# Substitutions in a minibinder against adenylate kinase

The binder covered a surface of adenylate kinase formed mainly by helices and loops, where nonpolar patches lay among charged side chains. All structures and binding outcomes described here came from computation, not experiment.

Target sequence: MRLLIMGPQGVGKGTQAALLAEHFNIPTISTGDIFRYNIKNKTELGLEAMSYTDKGELVPDSLTNKIVKDRLAKEDCKNGWILDGYPRNAAQVTALDEMLADLDTPLDHVVALEAARDVLLERMKKRAAEQGRADDTPEAIAKRLETYEKETAPLLDIYEARGLLVVVNGVGDIDEISGRIISHLE

Starting 93-residue binder: RYDVSNLRNASARMAMMAIVRHFSRPGAKGPSPRAEELIEEILENAMGDVTPTAQRLIQVLAEDGAIDEDLQHELMFLLQFGDEFDEEDFFAQ

Predicted structure:
Amino acid sequence: MRLLIMGPQGVGKGTQAALLAEHFNIPTISTGDIFRYNIKNKTELGLEAMSYTDKGELVPDSLTNKIVKDRLAKEDCKNGWILDGYPRNAAQVTALDEMLADLDTPLDHVVALEAARDVLLERMKKRAAEQGRADDTPEAIAKRLETYEKETAPLLDIYEARGLLVVVNGVGDIDEISGRIISHLE
Amino acid sequence: RYDVSNLRNASARMAMMAIVRHFSRPGAKGPSPRAEELIEEILENAMGDVTPTAQRLIQVLAEDGAIDEDLQHELMFLLQFGDEFDEEDFFAQ
């Protein structure tokens, strides 16, 4: 099972990715975590990334794509994976297509978690209270959701046109949401 | 002090939250006049593409000696990839 997972902040995407990973016995892969691992461990790829961040520069897409491909080629990924945080634009969708063709590992589904603004606000307020943080305003949350939808919609349209898109309601208890996702995939 | 919650871009918001937390530490000096101007520019353009200005802010903070190399790496990382993390979980440390 090879999945992309997408969703706005506050939807519980990371929690659901972990449950899916356990269910299918496959790793979760976050682009950010791959970079942090490589930087922390001073790998060749990590040192290359630091050569940009030392100069206050963004890491180029070519290095990001290389790090993702290197991770997906690992032995623990042979039976599948869940990828989070990549692709983030149409050029990276094309790069992902090429690397999956090279690896002979086709994508099975793209899981998009959705939730209404008021549900996301309530989750953010609860977490902030538990951590002693001030709540975000409803207006700020609405703007973030709008931004997520504008930036993500083109990617979802691509995968929907390919018949890979699975849209799942992210409202409910953790196990209820996980059950919905799995039911759409099996 | 600075309210970054209106920033549209999640990665830029993560980086700016880390910057604000850094300056909110007990005994921390405030940002230099150059850094403060860049922070204000970012907040005034919260719905626009603030990534270049935030990148310049991180460079200025490093030049000012307000952040070390480790924090510079983390801030640049958040500016590019911070949208992968839940803000509440990330800053709960």
């Amino acid at each position: 099972m090879r999945l992309l997972i997408m969703g706005p902040q506050g939807v519980g995407k990371g929690t659901q990715a972990a449950l899916l990973a356990e269910h299918f016995n496959i790793p979760t892969i976050s682009t950010g975590d791959i970079f942090r691992y490589n930087i922390k461990n001073k790998t060749e790829l990590g040192l290359e990334a630091m050569s940009y961040t030392d100069k206050g520069e963004l890491v180029p897409d070519s290095l990001t794509n290389k790090i993702v491909k290197d991770r997906l080629a690992k032995e623990d990924c042979k039976n599948g994976w869940i990828l989070d945080g990549y692709p983030r634009n149409a050029a990276q969708v094309t790069a992902l297509d090429e690397m999956l063709a090279d690896l002979d590992t086709p994508l099975d589904h793209v899981v998009a978690l959705e939730a209404a603004r008021d549900v996301l606000l309530e989750r953010m307020k609860k977490r902030a209270a538990e951590q002693g943080r001030a709540d975000d305003t409803p207006e700020a949350i609405a703007k973030r959701l709008e931004t997520y939808e504008k930036e993500t919609a083109p990617l979802l349209d691509i995968y929907e046109a390919r018949g890979l898109l699975v849209v799942v309601n992210g409202v409910g208890d953790i196990d209820e949401i996980s059950g919905r996702i799995i039911s759409h995939l099996e | 002090r600075y309210d970054v919650s209106n920033l549209r871009n999640a990665s830029a918001r993560m980086a700016m939250m880390a910057i604000v937390r850094h300056f909110s530490r007990p005994g921390a000096k405030g940002p230099s006049p150059r850094a403060e101007e860049l922070i204000e520019e970012i907040l005034e353009n919260a719905m626009g593409d603030v990534t270049p200005t935030a990148q310049r802010l991180i460079q200025v903070l490093a030049e000012d000696g307000a952040i070390d190399e480790d924090l510079q790496h983390e801030l640049m990382f958040l500016l590019q990839f911070g949208d992968e993390f839940d803000e509440e979980d990330f800053f709960a440390q």

Each mutant was built on and compared with the baseline, the best design up to that point. Residues belong to the binder unless labelled as the target's.

## The helical contacts and their periphery

In M17R/M47G/E87D, helix 1 residue M17 had grazed target R133, loop residue M47 had rested on target K143, and E87 in helix 5 had paired with target R144. Predicted affinity stood level with the baseline. G47 lost its contact, D87 hydrogen-bonded to target Q9 and R133, and R17 paired with target D136 while approaching positive charges. Gains and losses may have cancelled.

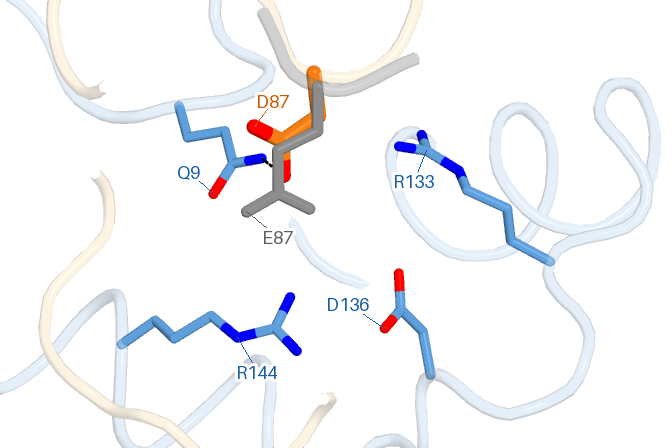
E87D near target Q9, R133, D136 and R144, with the old side chain gray, the new one orange and target residues blue. The close-ups each come from a single predicted structure, whose polar contacts are dashed; a bond that most other predictions lack is treated as absent in the text.

In R21W/Q59L/F81K, R21 in helix 1 had lacked a stable contact, Q59 in helix 3 had hydrogen-bonded to the backbone of target K55 and G56, and F81 in helix 4 had lain against target T31 and F35. This mutant was predicted to bind far more loosely and could not be placed reliably. Burying lysine in a largely nonpolar site was a plausible cause, though not isolated.

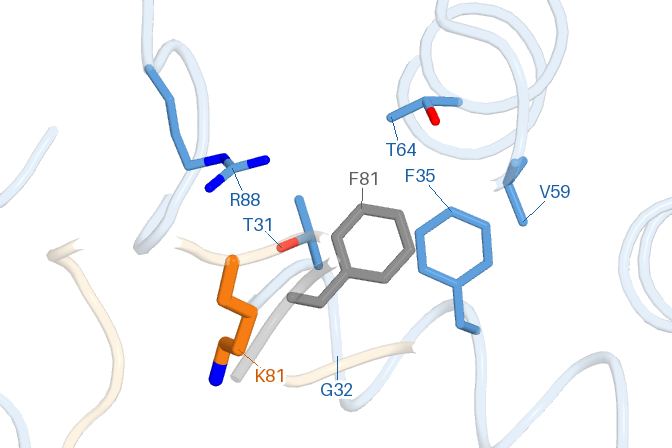
F81K beside target T31, F35 and V59.

R34E reversed a helix 2 charge that had no persistent target partner. In short, the prediction was no change in binding. E34 likewise stayed clear of the target, probably explaining the tolerance.

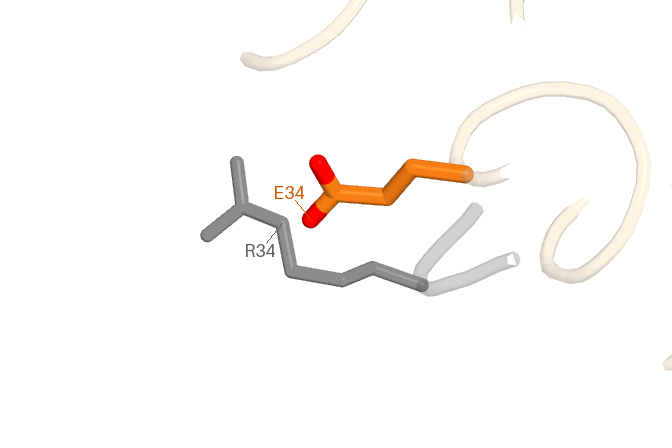
R34E, with no target residue near enough to draw.

In Q55K/Q72Y/E84D, Q55 in helix 3 had hydrogen-bonded to the target G56 backbone. In helix 4, Q72 had skimmed target T53 to G56, and E84 had engaged target T31, G32, G85 and R88. Carrying these substitutions, the binder formed a weaker modelled interaction. Y72 bonded to target T53 and D84 kept the salt bridge to target R88, but the bond at position 55 disappeared, which may have contributed.

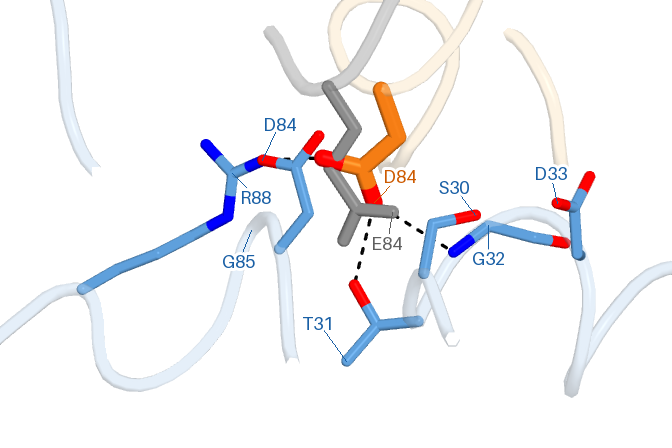
E84D beside target T31, G32 and R88.

In M14S/Q80E/E88I, M14 in helix 1 had made no lasting contact, Q80 in helix 4 had touched target L58 and bonded to the target V59 backbone, and E88 in helix 5 had paired with target R127. Introducing them brought a large decline in predicted binding. With no dependable pose, disruption of the polar contacts at 80 or 88 remained a conjecture.

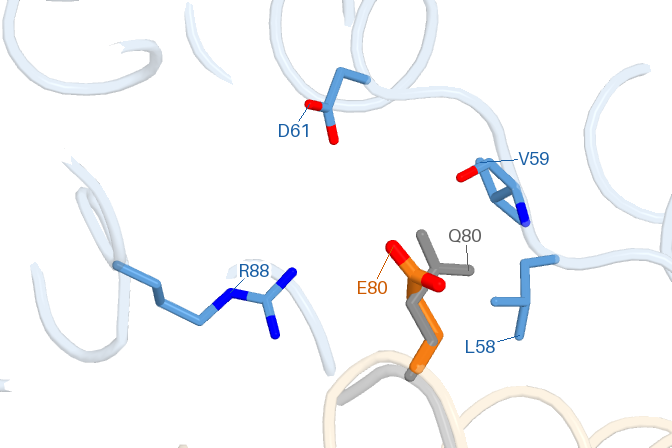
Q80E near target L58, V59, D61 and R88.

In H73Y/F77I/F90Y, helix 4 had met target M50, T53 and D54 through H73, and target G32, F35 and R36 through F77. F90 in helix 5 had brushed target R36. Predicted affinity rose far above the baseline, and all three substitutions were carried forward. Y73 and I77 both reached target I39, while Y90 stayed marginal. Broader nonpolar packing may have helped, but no substitution could be credited alone.

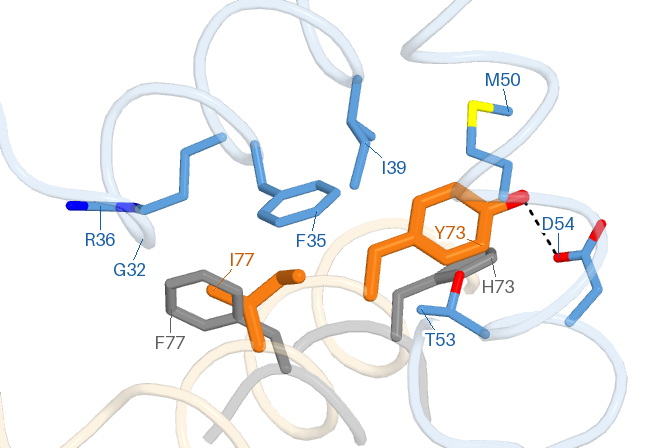
H73Y/F77I against target F35, R36, I39, M50 and D54.

## The N-terminal segment and the helix 4 region

R13Y replaced a helix 1 arginine that had hydrogen-bonded to target Q9 and lain against the like-charged target R144. The mutant was predicted to bind on par with the baseline. Y13 still touched target R144 and bonded to target R133, while Y73 lost some contacts, perhaps offsetting any relief of repulsion.

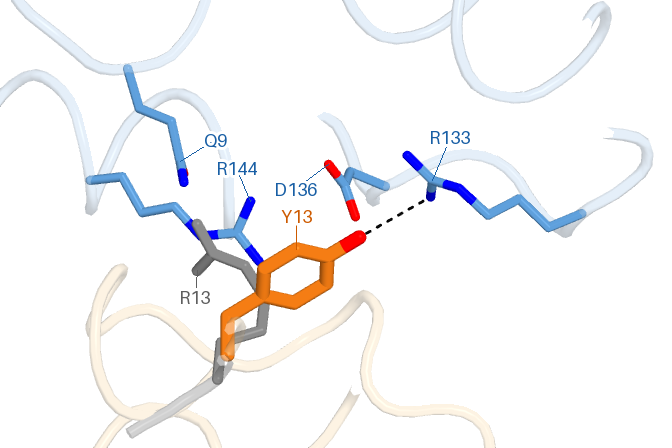
R13Y near target Q9, R133 and R144.

D83E lengthened a helix 4 side chain that had formed a salt bridge with target R88. The expected result, in brief, was unchanged binding. E83 kept the bridge and added packing but approached the acidic target E151, possibly an even trade.

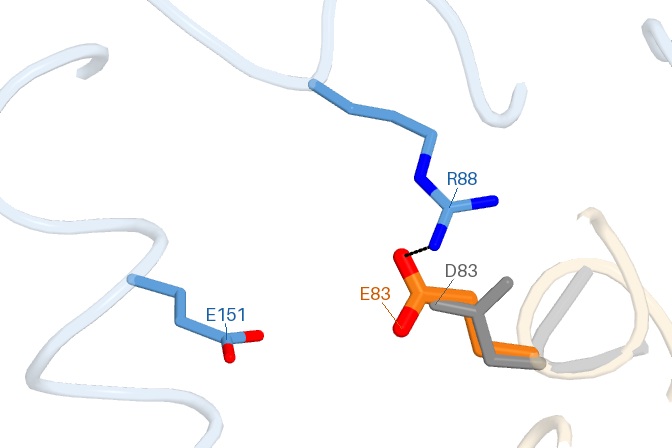
D83E with target R88 and E151.

In L7I/A10P/Q59M, the loop backbone at L7 had bonded to target R144, while A10 in helix 1 and Q59 had only grazed target Q9 and K55, respectively. With these substitutions the modelled interaction was stronger, and the mutant became the baseline. I7 lost the bond, but P10 settled against target Q9, M59 covered target K55 and G56, and Q72 bonded to the target D54 backbone. Closer packing was a possible joint effect.

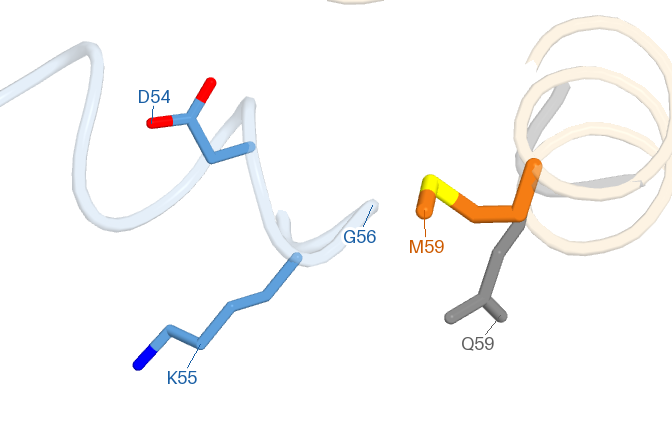
Q59M beside target D54, K55 and G56.

In R13Q/F81W/E84T, R13 had contacted target Q9 and R144, F81 had covered target T31, G32 and F35, and E84 had made polar bonds to target S30, T31, G32 and R88. Their introduction produced no shift in predicted binding. Q13 bonded to target D136, and W81 extended to target V59, perhaps compensating for the faint contacts of T84.

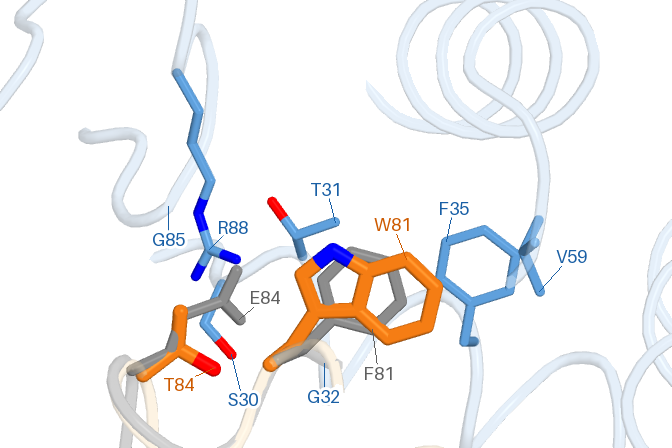
F81W/E84T among target T31, G32, F35, V59 and R88.

F85N replaced a loop ring that had rested on target G32, D33 and R36. Computed affinity remained level with the baseline. N85 instead hydrogen-bonded to target K13 and touched target D84 and G85, suggesting that this loop could exchange partners.

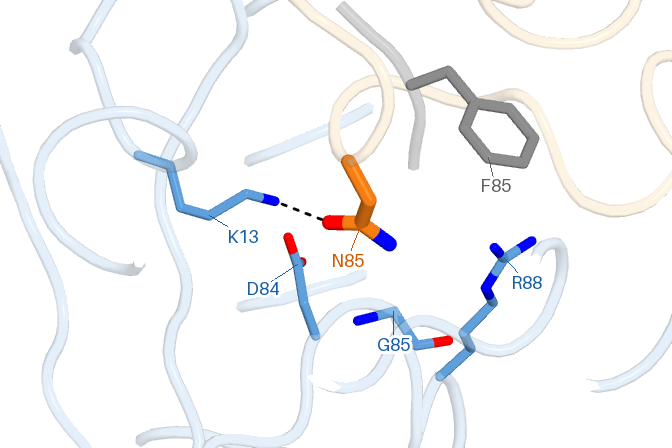
F85N near target K13, D84 and G85, with the old binder overlaid on the new pose.

Q72D replaced an amide that had hydrogen-bonded to the backbone of target T53 and D54. The mutant was predicted to bind more loosely. D72 found no stable partner, probably because aspartate is shorter and cannot donate hydrogen bonds to backbone carbonyls.

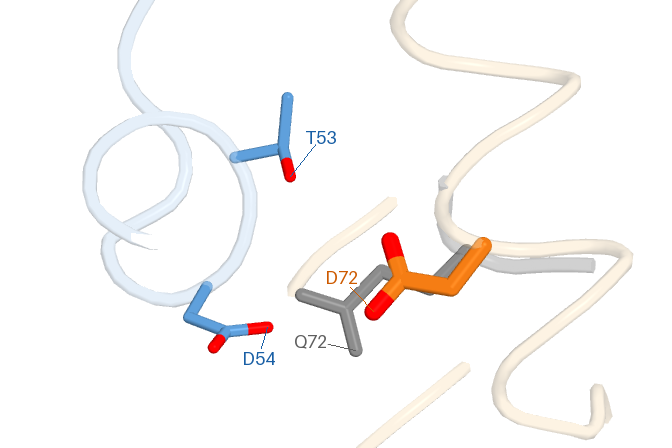
Q72D beside target T53 and D54.

## The surfaces around target G56 and R144

In R8Q/R13D/Q55G, loop residue R8 had touched target T147, R13 had contacted target Q9 and R144, and Q55 had engaged target G56 and L58. The prediction, in short, was worse binding. D13 paired with target R144, but Q8 and G55 made only glancing contacts and the binder shifted. As with the mutant containing Q55K, losing the bond to target G56 may have mattered.

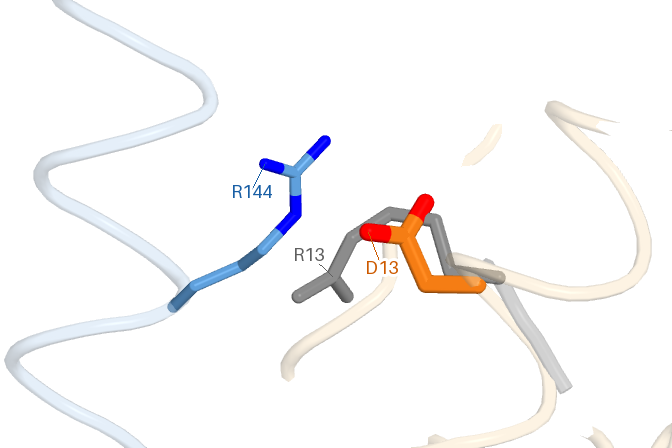
R13D beside target R144, with the old binder overlaid on the new pose.

In S5K/M76N/F85H, loop residue S5 had contacted target D136 and R144, M76 in helix 4 had covered target T53, G56 and E57, and F85 had lain on target G32, D33 and R36. The binder carrying them formed a weaker predicted interaction. H85 bonded to target Q9 and R36, but K5 approached target R133, N76 touched only target T53, and Q72 lost its bonds. Repulsion and reduced contact were both plausible causes.

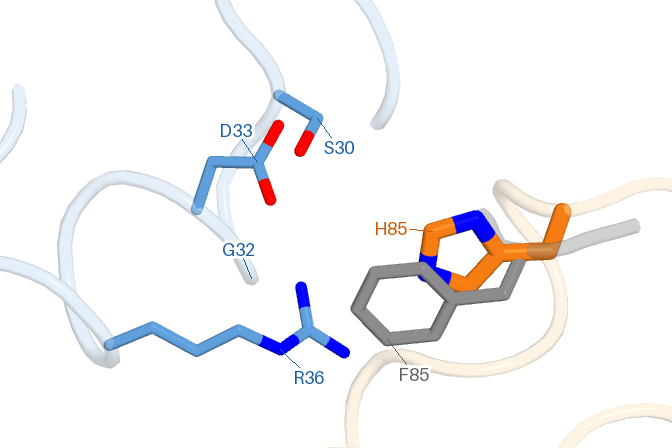
F85H near target G32, D33 and R36.

In N6F/M59Y/Y73K, loop residue N6 had bonded to target T137, M59 had covered target K55 and G56, and Y73 had spanned target I39, M50, T53 and D54. Introducing these caused a steep decline in computed binding. F6 lay on target T137 and A140, but Y59 disengaged and K73 retained only target M50. Q72 and I77 also lost contacts, suggesting a poorer fit along helix 4.

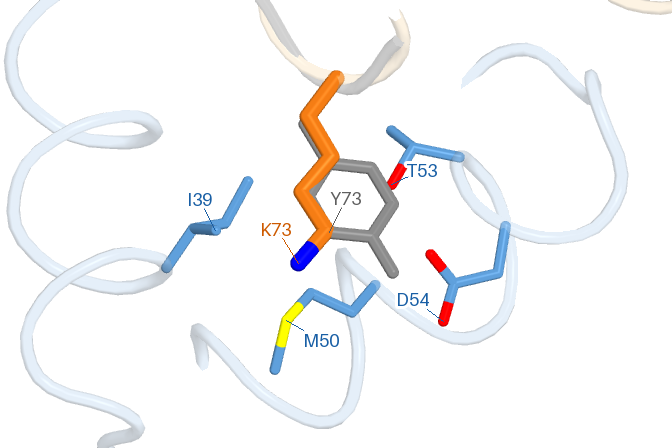
Y73K against target I39, M50, T53 and D54.

R8A shortened the loop side chain that had leaned on target T147. Predicted affinity stood above the baseline, and the substitution was kept. A8 touched target K143, the backbones of I7 and A8 bonded to target R144, and S5 made a main-chain bond with target T137. A small, neutral residue probably let the loop settle against this basic stretch.

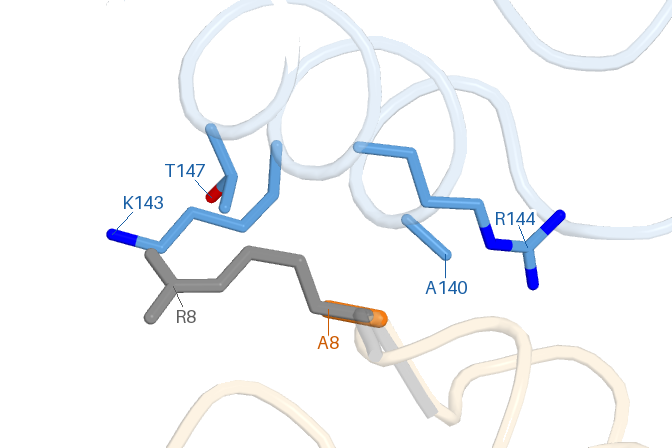
R8A near target K143, R144 and T147.

In S5A/M47G/Y73H, S5 had engaged target D136 and T137, M47 had covered target E139, A140 and K143, and Y73 had spanned target I39, M50, T53 and D54. Binding was predicted to be on par with the baseline, which was retained. A5 bonded through its backbone to target R144, G47 made little contact, and H73 hydrogen-bonded to target T53 and D54. Tyrosine therefore appeared dispensable in this combination.

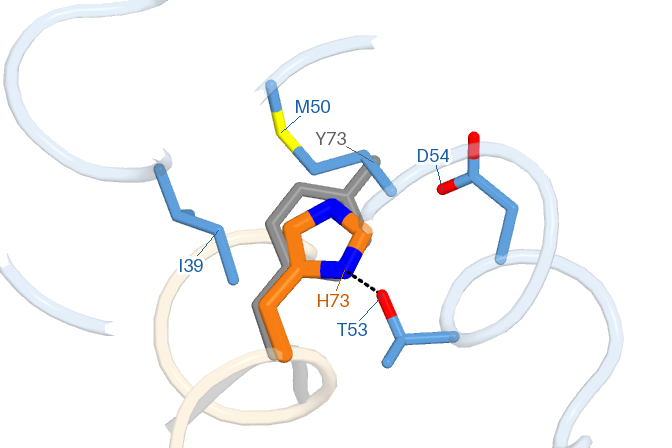
Y73H against target I39, M50, T53 and D54.

## The interface as a whole

The best design carried L7I/R8A/A10P/Q59M/H73Y/F77I/F90Y. It was predicted to bind far better than the start, with a confidently modelled interface.

Final sequence: RYDVSNIANPSARMAMMAIVRHFSRPGAKGPSPRAEELIEEILENAMGDVTPTAQRLIMVLAEDGAIDEDLQYELMILLQFGDEFDEEDYFAQ

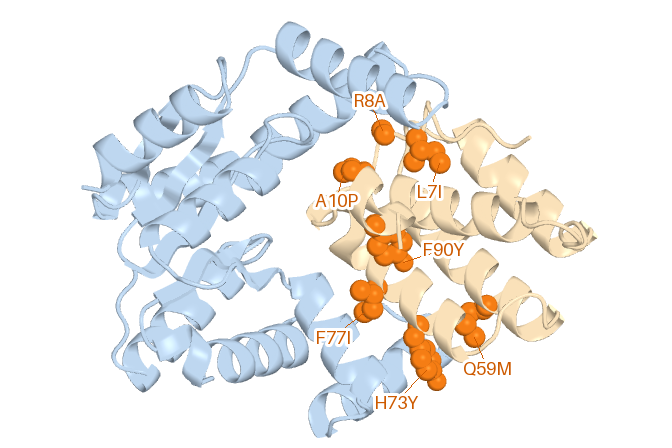
The final complex, with the target pale blue, the binder pale orange and side chains differing from the start as orange spheres.

The predictions favored a largely nonpolar face on helix 4: tyrosine or histidine at 73, methionine at 76, isoleucine at 77 and a large aromatic at 81, against target F35, I39, M50, T53 and V59. Beside it, they favored methionine at 59 and glutamines at 55, 72 and 80 to hydrogen-bond with the target backbone. Near target K143 and R144, they favored a small, neutral residue at 8. Of these preferences, only those at 8 and 72 rested on single substitutions.

Acidic residues at 74, 83, 84, 86 and 87 paired with target arginines, although the bridge at 84 could be lost in one combination, and positions 13, 34, 47 and 85 also tolerated some changes. The predictions argued against aspartate at 72 and, less directly, against lysine at 73 or 81, a shorter polar residue at 76, or removal of the amides at 55 and 80.